# Nanobody mutations at a modelled interface with protein Rep

The target is protein Rep from Enterobacteriaceae, possibly a single domain of it.

Target sequence: PDARWMFLTLTVRNCAIGELGEILNRMNAAFQRLKDRKEFRPVQGWIRTTEVTRSSDGSAHPHFHTLMMVPPSMLSGDGYVKHARWVELWRECLRVSYDPNVDVQAVKPRKP

Starting nanobody sequence: QVQLVESGGGLVQPGGSLRLSCAASGFTFSSYIMTWVRQAPGKGPEWIATIFTDGGTIYDDSTKGRFTISRDNAKNTLYLQMTSLKPEDTALYYCAKLDFKKGGDYNFNSDYRGPGTQVTVSS

A model of the two together, with the target as the first chain:
């Protein structure tokens, strides 16, 4: 059957530049925990990249951009994961007490 | 065996353009989704764009509108047309074959990529 595509953006709150290495390590460990959660199991493959943006106060805002190949059931069926659940999953995997920002979007490849 | 060889990089001034090529061999090129990724010194890999077997494309927001991914299945070649280049685009650019495996992890990494072509944007 046809594959579907999602972008998942996973963030943490801003951190000092000196903390960035530790924070990125924690994010990577959290992602490893996330991919083992039952909600992530239908994901058929992904490509993840790390982006760090800077705030005007000099702090860093690291995030993961993940392009995921998923079955249709993750968009509108038994595997669908609400935005709030993605936030909850990421918070649990990060092991933090605040709600991190998460963006999740279905994407359709544009034809030429 | 799978081989991917990138070319077309070089030194270019800000605002300039480059066209990168990725010559593929050792697999049925037209049957695979292909991806461009870049890596700047001291940074992790950064996804740029993906082109699907039917020609459909998706782009990362940071390069959307400036970079265009395309493929020529008859020539087993993947392309990245880059315009409006900025110093921040300086990186090693490499193409990658995205392998589909049933129930598996399709984590993109160096095992399915070429050696890359250097793009340097500087005056």
């Amino acid at each position: 059957p046809d594959a579907r595509w999602m972008f998942l953006t996973l963030t943490v709150r801003n951190c000092a530049i000196g903390e960035l290495g530790e924070i990125l390590n924690r994010m990577n460990a959290a992602f490893q925990r996330l991919k083992d959660r039952k909600e992530f199991r239908p994901v058929q493959g992904w490509i993840r990249t790390t982006e760090v943006t800077r705030s005007s106060d000099g702090s860093a805002h690291p995030h993961f951009h993940t392009l995921m190949m998923v079955p249709p059931s993750m968009l509108s069926g038994d595997g669908y994961v609400k935005h709030a659940r993605w936030v909850e999953l990421w918070r649990e995997c990060l092991r933090v007490s605040y709600d991190p920002n998460v963006d999740v979007q279905a994407v359709k490849p544009r034809k030429p | 065996q799978v081989q991917l060889v990138e070319s077309g990089g070089g030194l270019v001034q800000p605002g300039g353009s480059l066209r990168l090529s990725c010559a593929a061999s050792g697999f049925t090129f037209s049957s695979y989704i292909m991806t461009w990724v870049r890596q700047a010194p001291g940074k992790g890999p950064e996804w740029i764009a993906t082109i699907f077997t039917d020609g459909g494309t998706i782009y990362d927001d940071s390069t959307k509108g400036r970079f265009t991914i395309s493929r020529d299945n008859a020539k087993n070649t993947l392309y990245l047309q880059m315009t409006s280049l900025k110093p921040e685009d300086t990186a090693l650019y490499y193409c990658a074959k995205l392998d589909f495996k049933k129930g598996g992890d399709y984590n993109f990494n160096s095992d399915y990529r070429g050696p890359g072509t250097q793009v340097t944007v500087s005056s």

All structures and binding effects here are computed rather than measured, and they may be mistaken.

## The CDR2 and CDR3 loops

Step 1 introduces p.Asp54Gln in CDR2 and p.Asn107Met in CDR3 of the binder (numbered sequentially along each chain, not by an antibody scheme). The variant is a poorer predicted binder than the starting design, which remains the reference, meaning the best design so far. The mutations remove a negative charge and add a flexible hydrophobic side chain, but neither design is placed reliably on the target, so contacts cannot explain the difference.

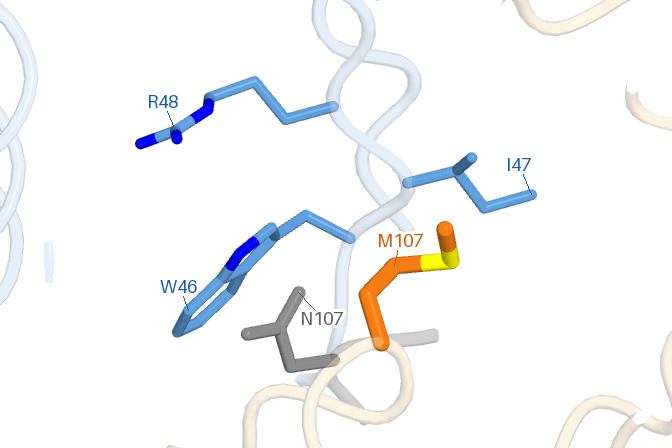
Binder p.Asn107Met near target Trp46, Ile47 and Arg48, with the old side chain in gray, the new one in orange and target residues in blue. The close-ups each come from a single predicted structure, whose polar contacts are dashed; the text goes by what most predictions agree on, which may be fewer bonds.

Step 2 combines p.Gly56Arg in CDR2 with p.Lys102Tyr and p.Asn109Leu in CDR3, and the predicted effect is negative. CDR2 gains a positive charge while CDR3 loses one and becomes more hydrophobic. The binder's position remains uncertain, and the mutations are discarded.

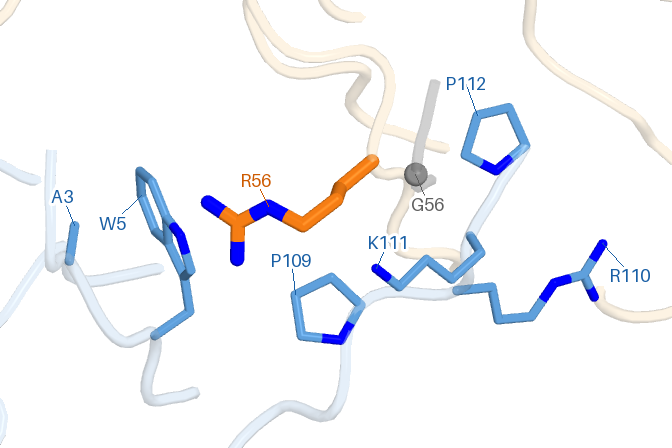
Binder p.Gly56Arg with target Trp5 and the stretch from Pro109 to Pro112.

Step 3, comprising p.Gly55Val and p.Gly56Trp in CDR2 and p.Phe108Ile in CDR3, is disfavored by the calculation. Replacing adjacent glycines with bulky residues may restrict the CDR2 turn, although there is still no dependable complex against which to check that idea.

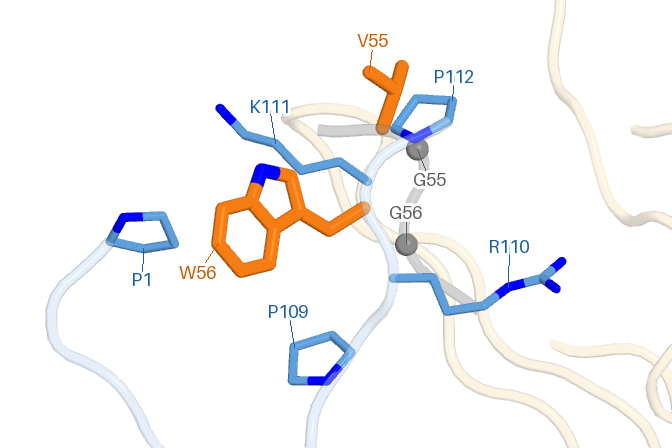
Binder p.Gly55Val and p.Gly56Trp with target Pro1 and Pro109 to Pro112.

Step 4 makes p.Phe52Leu and p.Gly56Arg in CDR2 together with p.Tyr106Thr in CDR3. The result is a far better predicted binder and becomes the reference. A defined complex now emerges, in which binder Leu52 rests against target Trp5 and Pro109, and binder Arg56 lies along target Pro109 and Arg110.

Binder Thr106 touches target Ile47, pairs its backbone with that of target Arg48, and makes further hydrogen bonds to the Arg48 backbone and to target Thr49. Threonine is compact, favors extended backbones and carries a hydroxyl near the main chain, so it plausibly suits this target strand better than tyrosine. This step alone cannot divide the credit among the mutations.

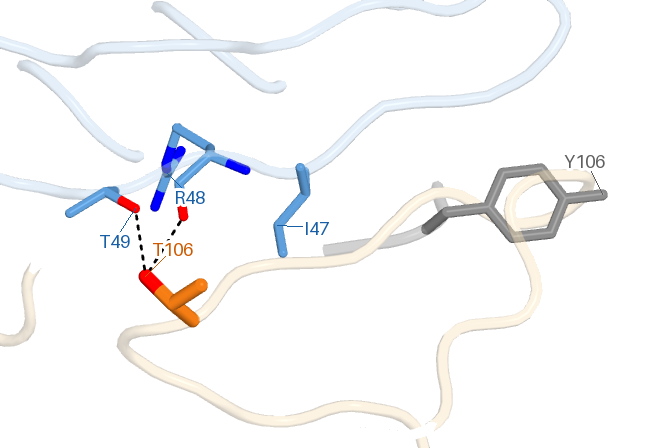
Binder p.Tyr106Thr with target Ile47, Arg48 and Thr49, the old binder superimposed on the new pose.

## Around target Trp5 and Pro109

Step 5 pairs p.Ile58Val in CDR2 with p.Asn107Asp in CDR3 and is predicted to weaken binding greatly. Binder Ile58 spans target Trp5, Leu67 and Pro109, whereas the shorter valine reaches only Pro109. Binder Asn107 only grazes target Thr50, and its replacement forms a salt bridge with target Arg48. That bridge may fail to repay the lost hydrophobic packing, or the aspartate may carry a cost of its own.

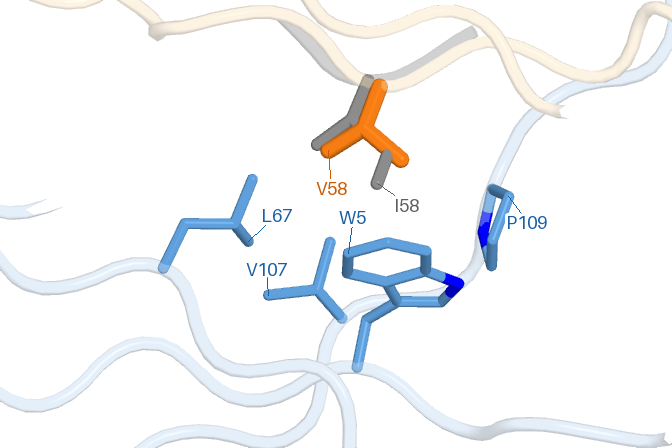
Binder p.Ile58Val among target Trp5, Leu67, Val107 and Pro109.

In step 6, p.Leu52Phe and p.Ile58Val in CDR2 accompany p.Leu98Phe in CDR3. The calculation strongly disfavors this set. In the reference, binder Leu52 and Ile58 share the surface of target Trp5 and Pro109, and binder Leu98 meets target Ile47. The variant has no reliable placement. Since every replacement is still hydrophobic, side-chain shape appears to matter as well as nonpolar character.

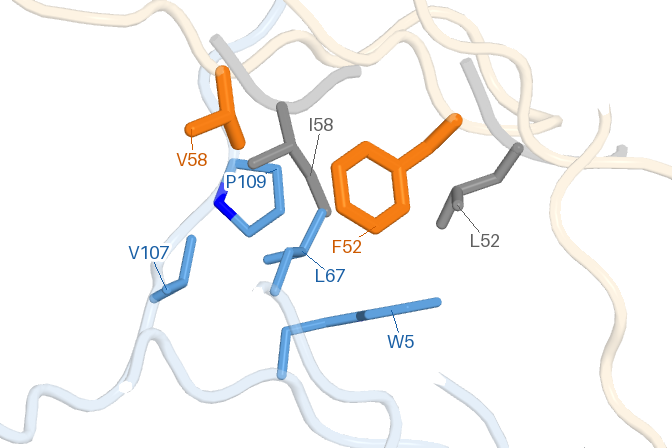
Binder p.Ile58Val and p.Leu52Phe with target Trp5, Leu67, Val107 and Pro109.

Step 7 applies p.Leu52Phe, p.Arg56Gly and p.Thr106Ile, giving a poorer predicted binder. Binder Phe52 still contacts target Trp5 and Pro109, but Gly56 offers little of the arginine's packing. Binder Ile106 keeps the contact with target Ile47 and the backbone pairing with Arg48, while losing threonine's additional hydrogen bonds. Among other shifts, binder Asp54 gains a salt bridge to target Lys111 and binder Ile58 leaves target Trp5.

This variant differs from the starting design only by isoleucine in place of binder Tyr106, yet it adopts a defined pose. Removing that tyrosine therefore probably contributes to the gain in step 4.

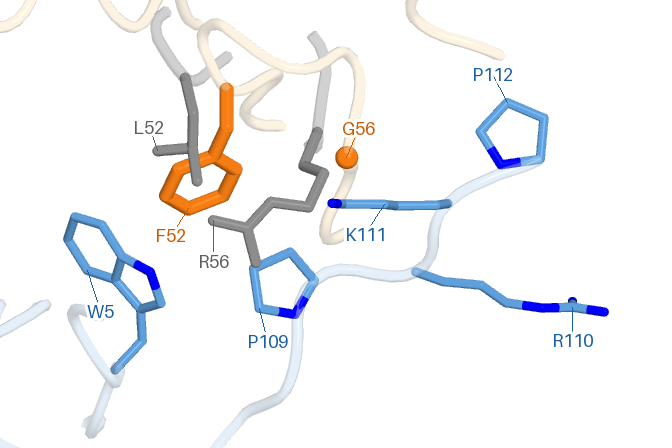
Binder p.Arg56Gly and p.Leu52Phe with target Trp5 and Pro109 to Pro112.

Step 8 brings together p.Ile58Val, p.Thr106Ala and p.Asn107Asp, with a strongly negative predicted effect. The model no longer settles on a complex. The only difference from step 5, which retains one, is alanine at binder position 106. Smallness alone thus seems insufficient there, perhaps because alanine lacks both the hydroxyl and the branched shape that fits against target Ile47.

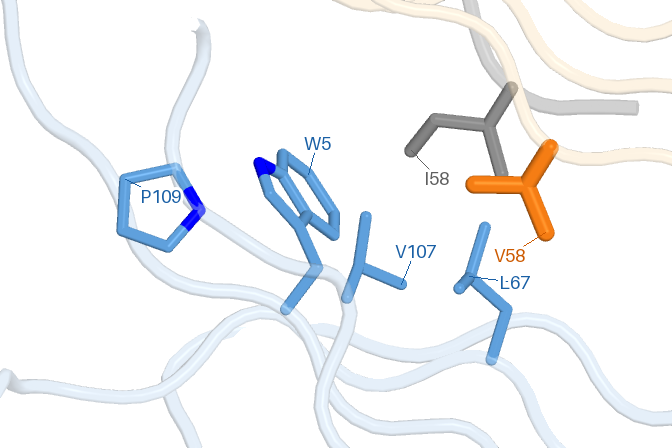
Binder p.Ile58Val beside target Trp5, Leu67, Val107 and Pro109.

Step 9 alters only CDR2, through p.Leu52Phe and p.Thr57Ala. By the model, the variant is much less likely to bind. In the reference, binder Thr57 pairs with target Arg110 through the backbone, a bond that alanine could also make in principle, but the variant cannot be positioned with confidence. Because binder Phe52 is compatible with a pose in step 7, the loss of threonine's preference for an extended backbone may contribute.

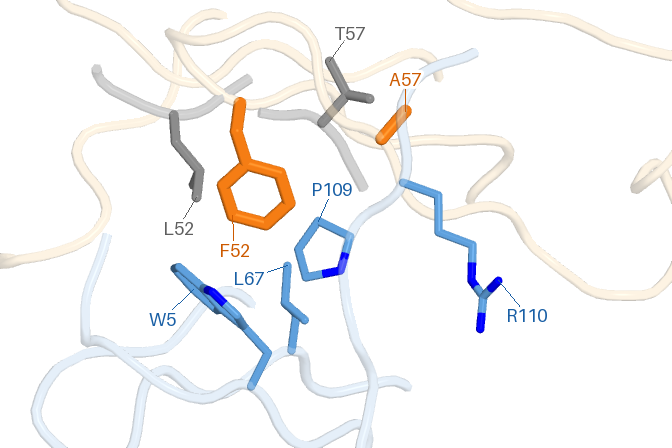
Binder p.Leu52Phe and p.Thr57Ala with target Trp5, Leu67, Pro109 and Arg110.

Step 10 joins p.Ile33Asp in CDR1 to p.Gly103Met in CDR3 and yields a far poorer predicted binder. In the reference, binder Ile33 lies against target Trp5, and binder Gly103 skims target Trp46. The variant lacks a dependable pose. Burying a carboxylate against an aromatic face is a likely penalty, though the lost glycine may also matter. The step 4 design remains the reference.

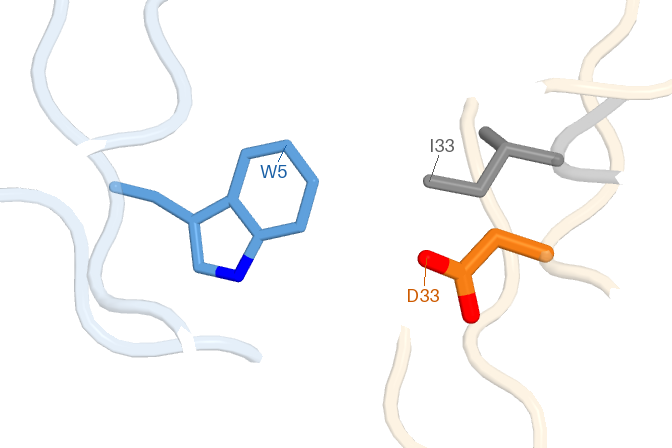
Binder p.Ile33Asp next to target Trp5.

## Along the target strand at Trp46 to Arg48

Step 11 places p.Lys102Asp, p.Gly104Phe and p.Asn107Tyr in CDR3. The predicted effect is about neutral, and the reference is unchanged. Binder Phe104 preserves glycine's backbone hydrogen bonds with target Trp46 and Arg48 and adds packing against Ile47. Binder Tyr107 and Phe108 now meet target Thr50 and Asn28, respectively, while binder Asp102 only brushes target Trp46. The contacts do not explain why the added packing brings no net benefit.

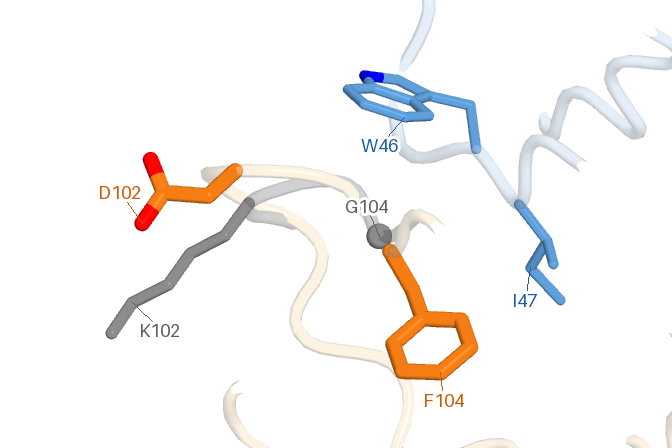
Binder p.Gly104Phe and p.Lys102Asp with target Trp46 and Ile47.

Step 12 consists of p.Leu52Tyr, p.Gly104Arg and p.Phe108Gly, and is strongly disfavored by the calculation. No trustworthy complex results. In the reference arrangement, the tyrosine would bring a larger, more polar group to target Trp5, and the arginine would put a charge near target Ile47. Binder Phe108 has no persistent target contact in the reference but might support the loop. Any of these changes could be responsible.

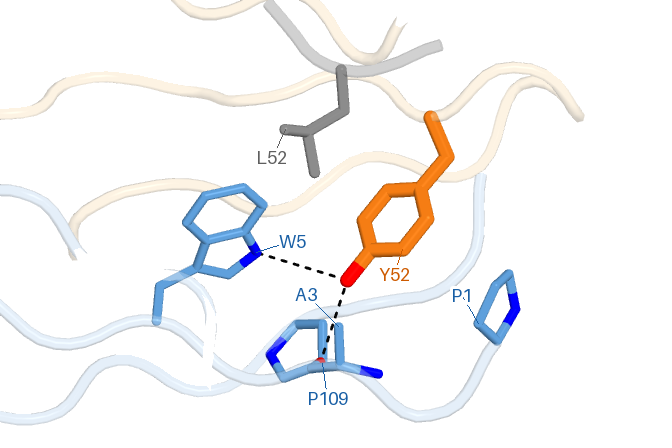
Binder p.Leu52Tyr with target Pro1, Ala3, Trp5 and Pro109.

Step 13 couples p.Gly104Phe with p.Asn109Leu in CDR3. The pair is predicted to strengthen binding greatly, and both mutations enter the reference. Binder Phe104 again covers target Ile47 while keeping its backbone bonds, and binder Leu109 lightly touches the same isoleucine, where asparagine has no lasting contact. Elsewhere, binder Asp60 gains a hydrogen bond to target His65, binder Phe100 reaches target Leu67, and binder Lys102 pairs with the backbone of target Trp46. Binder Leu98 loosens from target Ile47.

A more hydrophobic CDR3 may seat better along the strand. Neither mutation can claim the gain alone, since each appears with other partners, in steps 2 and 11, without improvement.

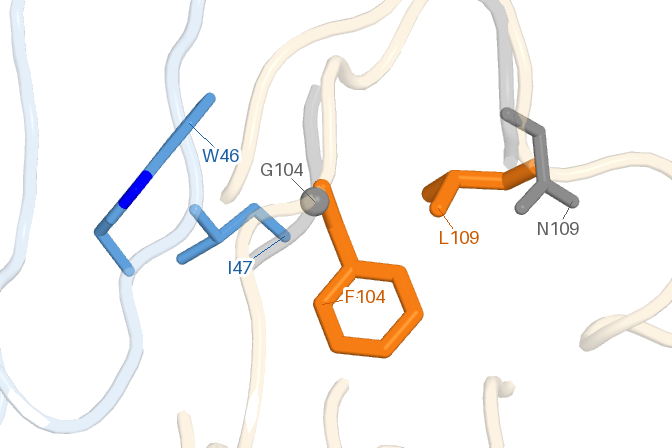
Binder p.Gly104Phe and p.Asn109Leu with target Trp46 and Ile47.

## The hydrophobic face and its rim

Step 14 introduces p.Thr35Tyr in CDR1, p.Ile58Trp in CDR2 and p.Lys102Trp in CDR3. The variant is much less likely to bind, by the model, and its placement becomes uncertain. In the reference, binder Ile58 fits among target Trp5, Leu67, Val107 and Pro109, binder Thr35 just reaches target Ile47, and binder Lys102 contributes through its backbone. Large aromatic rings may overfill these sites or disturb the loops.

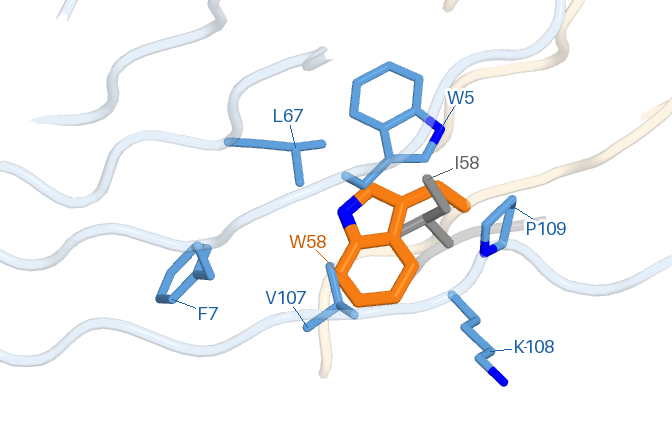
Binder p.Ile58Trp with target Trp5, Phe7, Leu67, Val107 and Pro109.

For step 15, which carries p.Gly55Leu, p.Gly103Leu and p.Phe104Tyr, the predicted effect is strongly negative. Binder Leu55 and Leu103 turn marginal contacts into packing against target Pro112 and Trp46, respectively, and binder Tyr104 retains the interactions of phenylalanine. However, backbone hydrogen bonds disappear between binder Phe100 and target Gly45 and between binder Lys102 and target Trp46. Glycine at binder position 103 may permit a loop shape that supports this pairing.

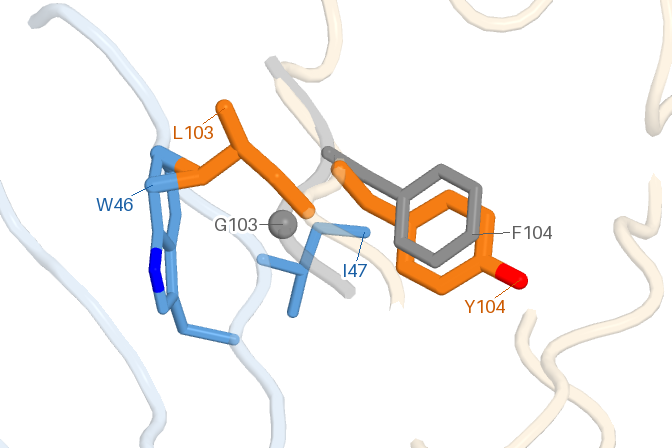
Binder p.Phe104Tyr and p.Gly103Leu with target Trp46 and Ile47.

Step 16 makes p.Thr57Ser, p.Leu98Val and p.Gly103Met, producing a far poorer predicted binder. Binder Ser57 keeps the backbone bond to target Arg110, binder Val98 engages target Ile47 more fully, and binder Met103 lies against target Lys35 and Trp46. Against this, binder framework residues Trp47 and Asp60 lose their respective contacts with target Ile47 and His65, and binder Lys102 again loses its bond to target Trp46. As in step 15, extra local packing seems to come at the expense of the wider fit.

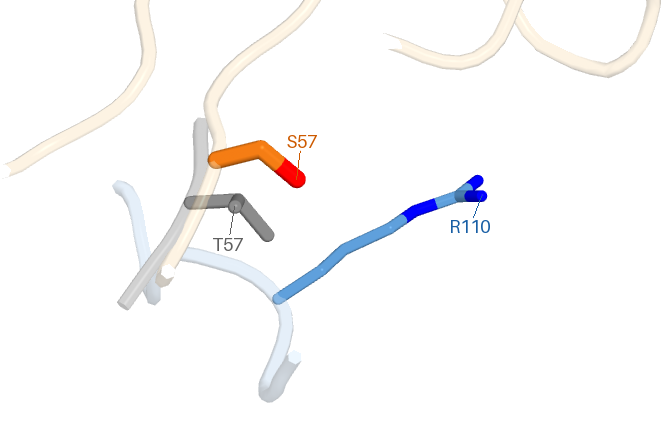
Binder p.Thr57Ser beside target Arg110.

Step 17 combines p.Thr57Val and p.Tyr59Trp in CDR2 with p.Phe100Tyr in CDR3, and is predicted to weaken binding sharply. Binder Phe100 nestles among target Trp5, Gly45, Trp46, Ile47, Leu67 and Met69, whereas tyrosine retains only Met69 and loses the backbone bond to Gly45. Its hydroxyl is probably hard to accommodate in this largely nonpolar site. Binder Val57 preserves its backbone bond, but binder Trp59 gives up packing against target Arg110 for a faint contact with target Phe7, and binder Asp60 parts from target His65. The loss therefore cannot be assigned to position 100 alone.

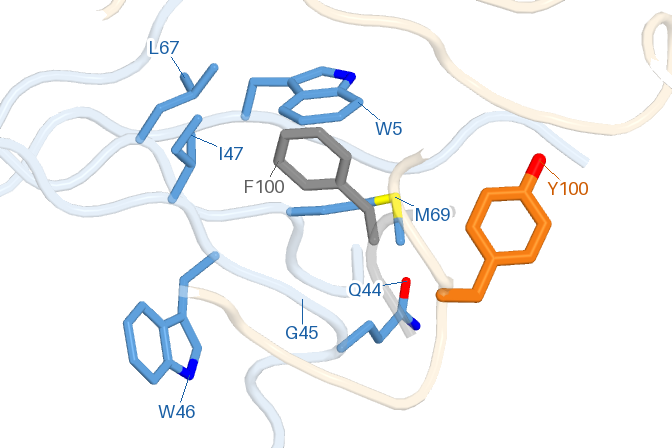
Binder p.Phe100Tyr with target Trp5, Gln44 to Ile47, Leu67 and Met69.

Step 18 changes CDR2 through p.Leu52Trp, p.Gly55Phe and p.Ile58Glu. The calculation strongly disfavors the variant and finds no convincing pose for it. Glutamate would bring a charge into the hydrophobic site that binder Ile58 fills, while tryptophan could crowd target Trp5 and Pro109, and phenylalanine could strain the turn near target Pro112. These mutations are not retained.

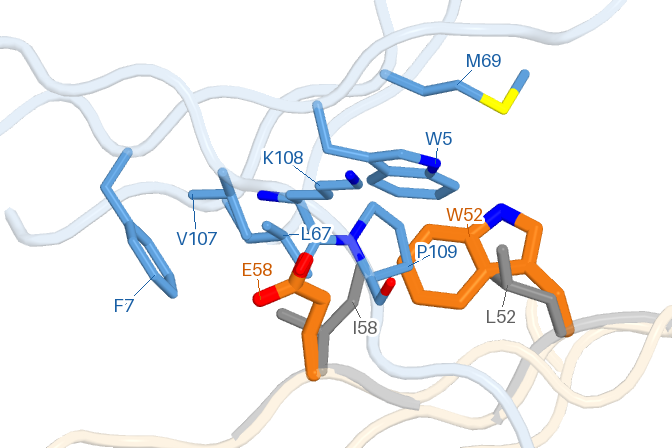
Binder p.Ile58Glu and p.Leu52Trp, superimposed on the earlier design's pose, with target Trp5, Leu67, Val107 and Pro109.

## What the target asks of a binder

The best design overall comes from step 13. It carries p.Phe52Leu, p.Gly56Arg, p.Gly104Phe, p.Tyr106Thr and p.Asn109Leu, and is a far better predicted binder than the starting nanobody.

Final sequence: QVQLVESGGGLVQPGGSLRLSCAASGFTFSSYIMTWVRQAPGKGPEWIATILTDGRTIYDDSTKGRFTISRDNAKNTLYLQMTSLKPEDTALYYCAKLDFKKGFDTNFLSDYRGPGTQVTVSS

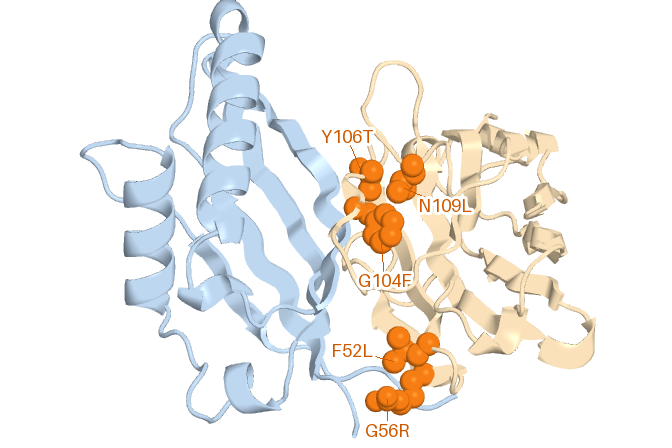
The whole final complex, with the target in pale blue, the binder in pale orange and side chains that differ from the start as orange spheres.

The predictions favor a CDR3 that pairs with the target strand from Gly45 to Arg48, using the backbones of binder Phe100, Lys102, Phe104 and Thr106. They prefer a compact, branched, hydroxyl-bearing residue at binder position 106, and phenylalanine at 104 together with leucine at 109 near target Ile47. Binder Asp105 and Asp60 add polar links to target Arg48 and His65, respectively.

They also favor closely fitted nonpolar side chains over the target face around Trp5, Leu67 and Pro109, supplied by binder Ile33, Trp47, Leu52, Ile58 and Phe100. Binder Arg56, Thr57 and Tyr59 hold the neighboring target loop at Arg110.

Most mutations occur in groups, so the cautions are inferences. The predictions argue against charge at binder positions 33 and 58, smaller or much larger residues at 58, aromatic rings at 52, tyrosine at 100, tyrosine or alanine at 106, and bulky replacements for Gly55 and Gly103. Added contacts are not favored when existing backbone pairing or hydrophobic fit is lost along the way.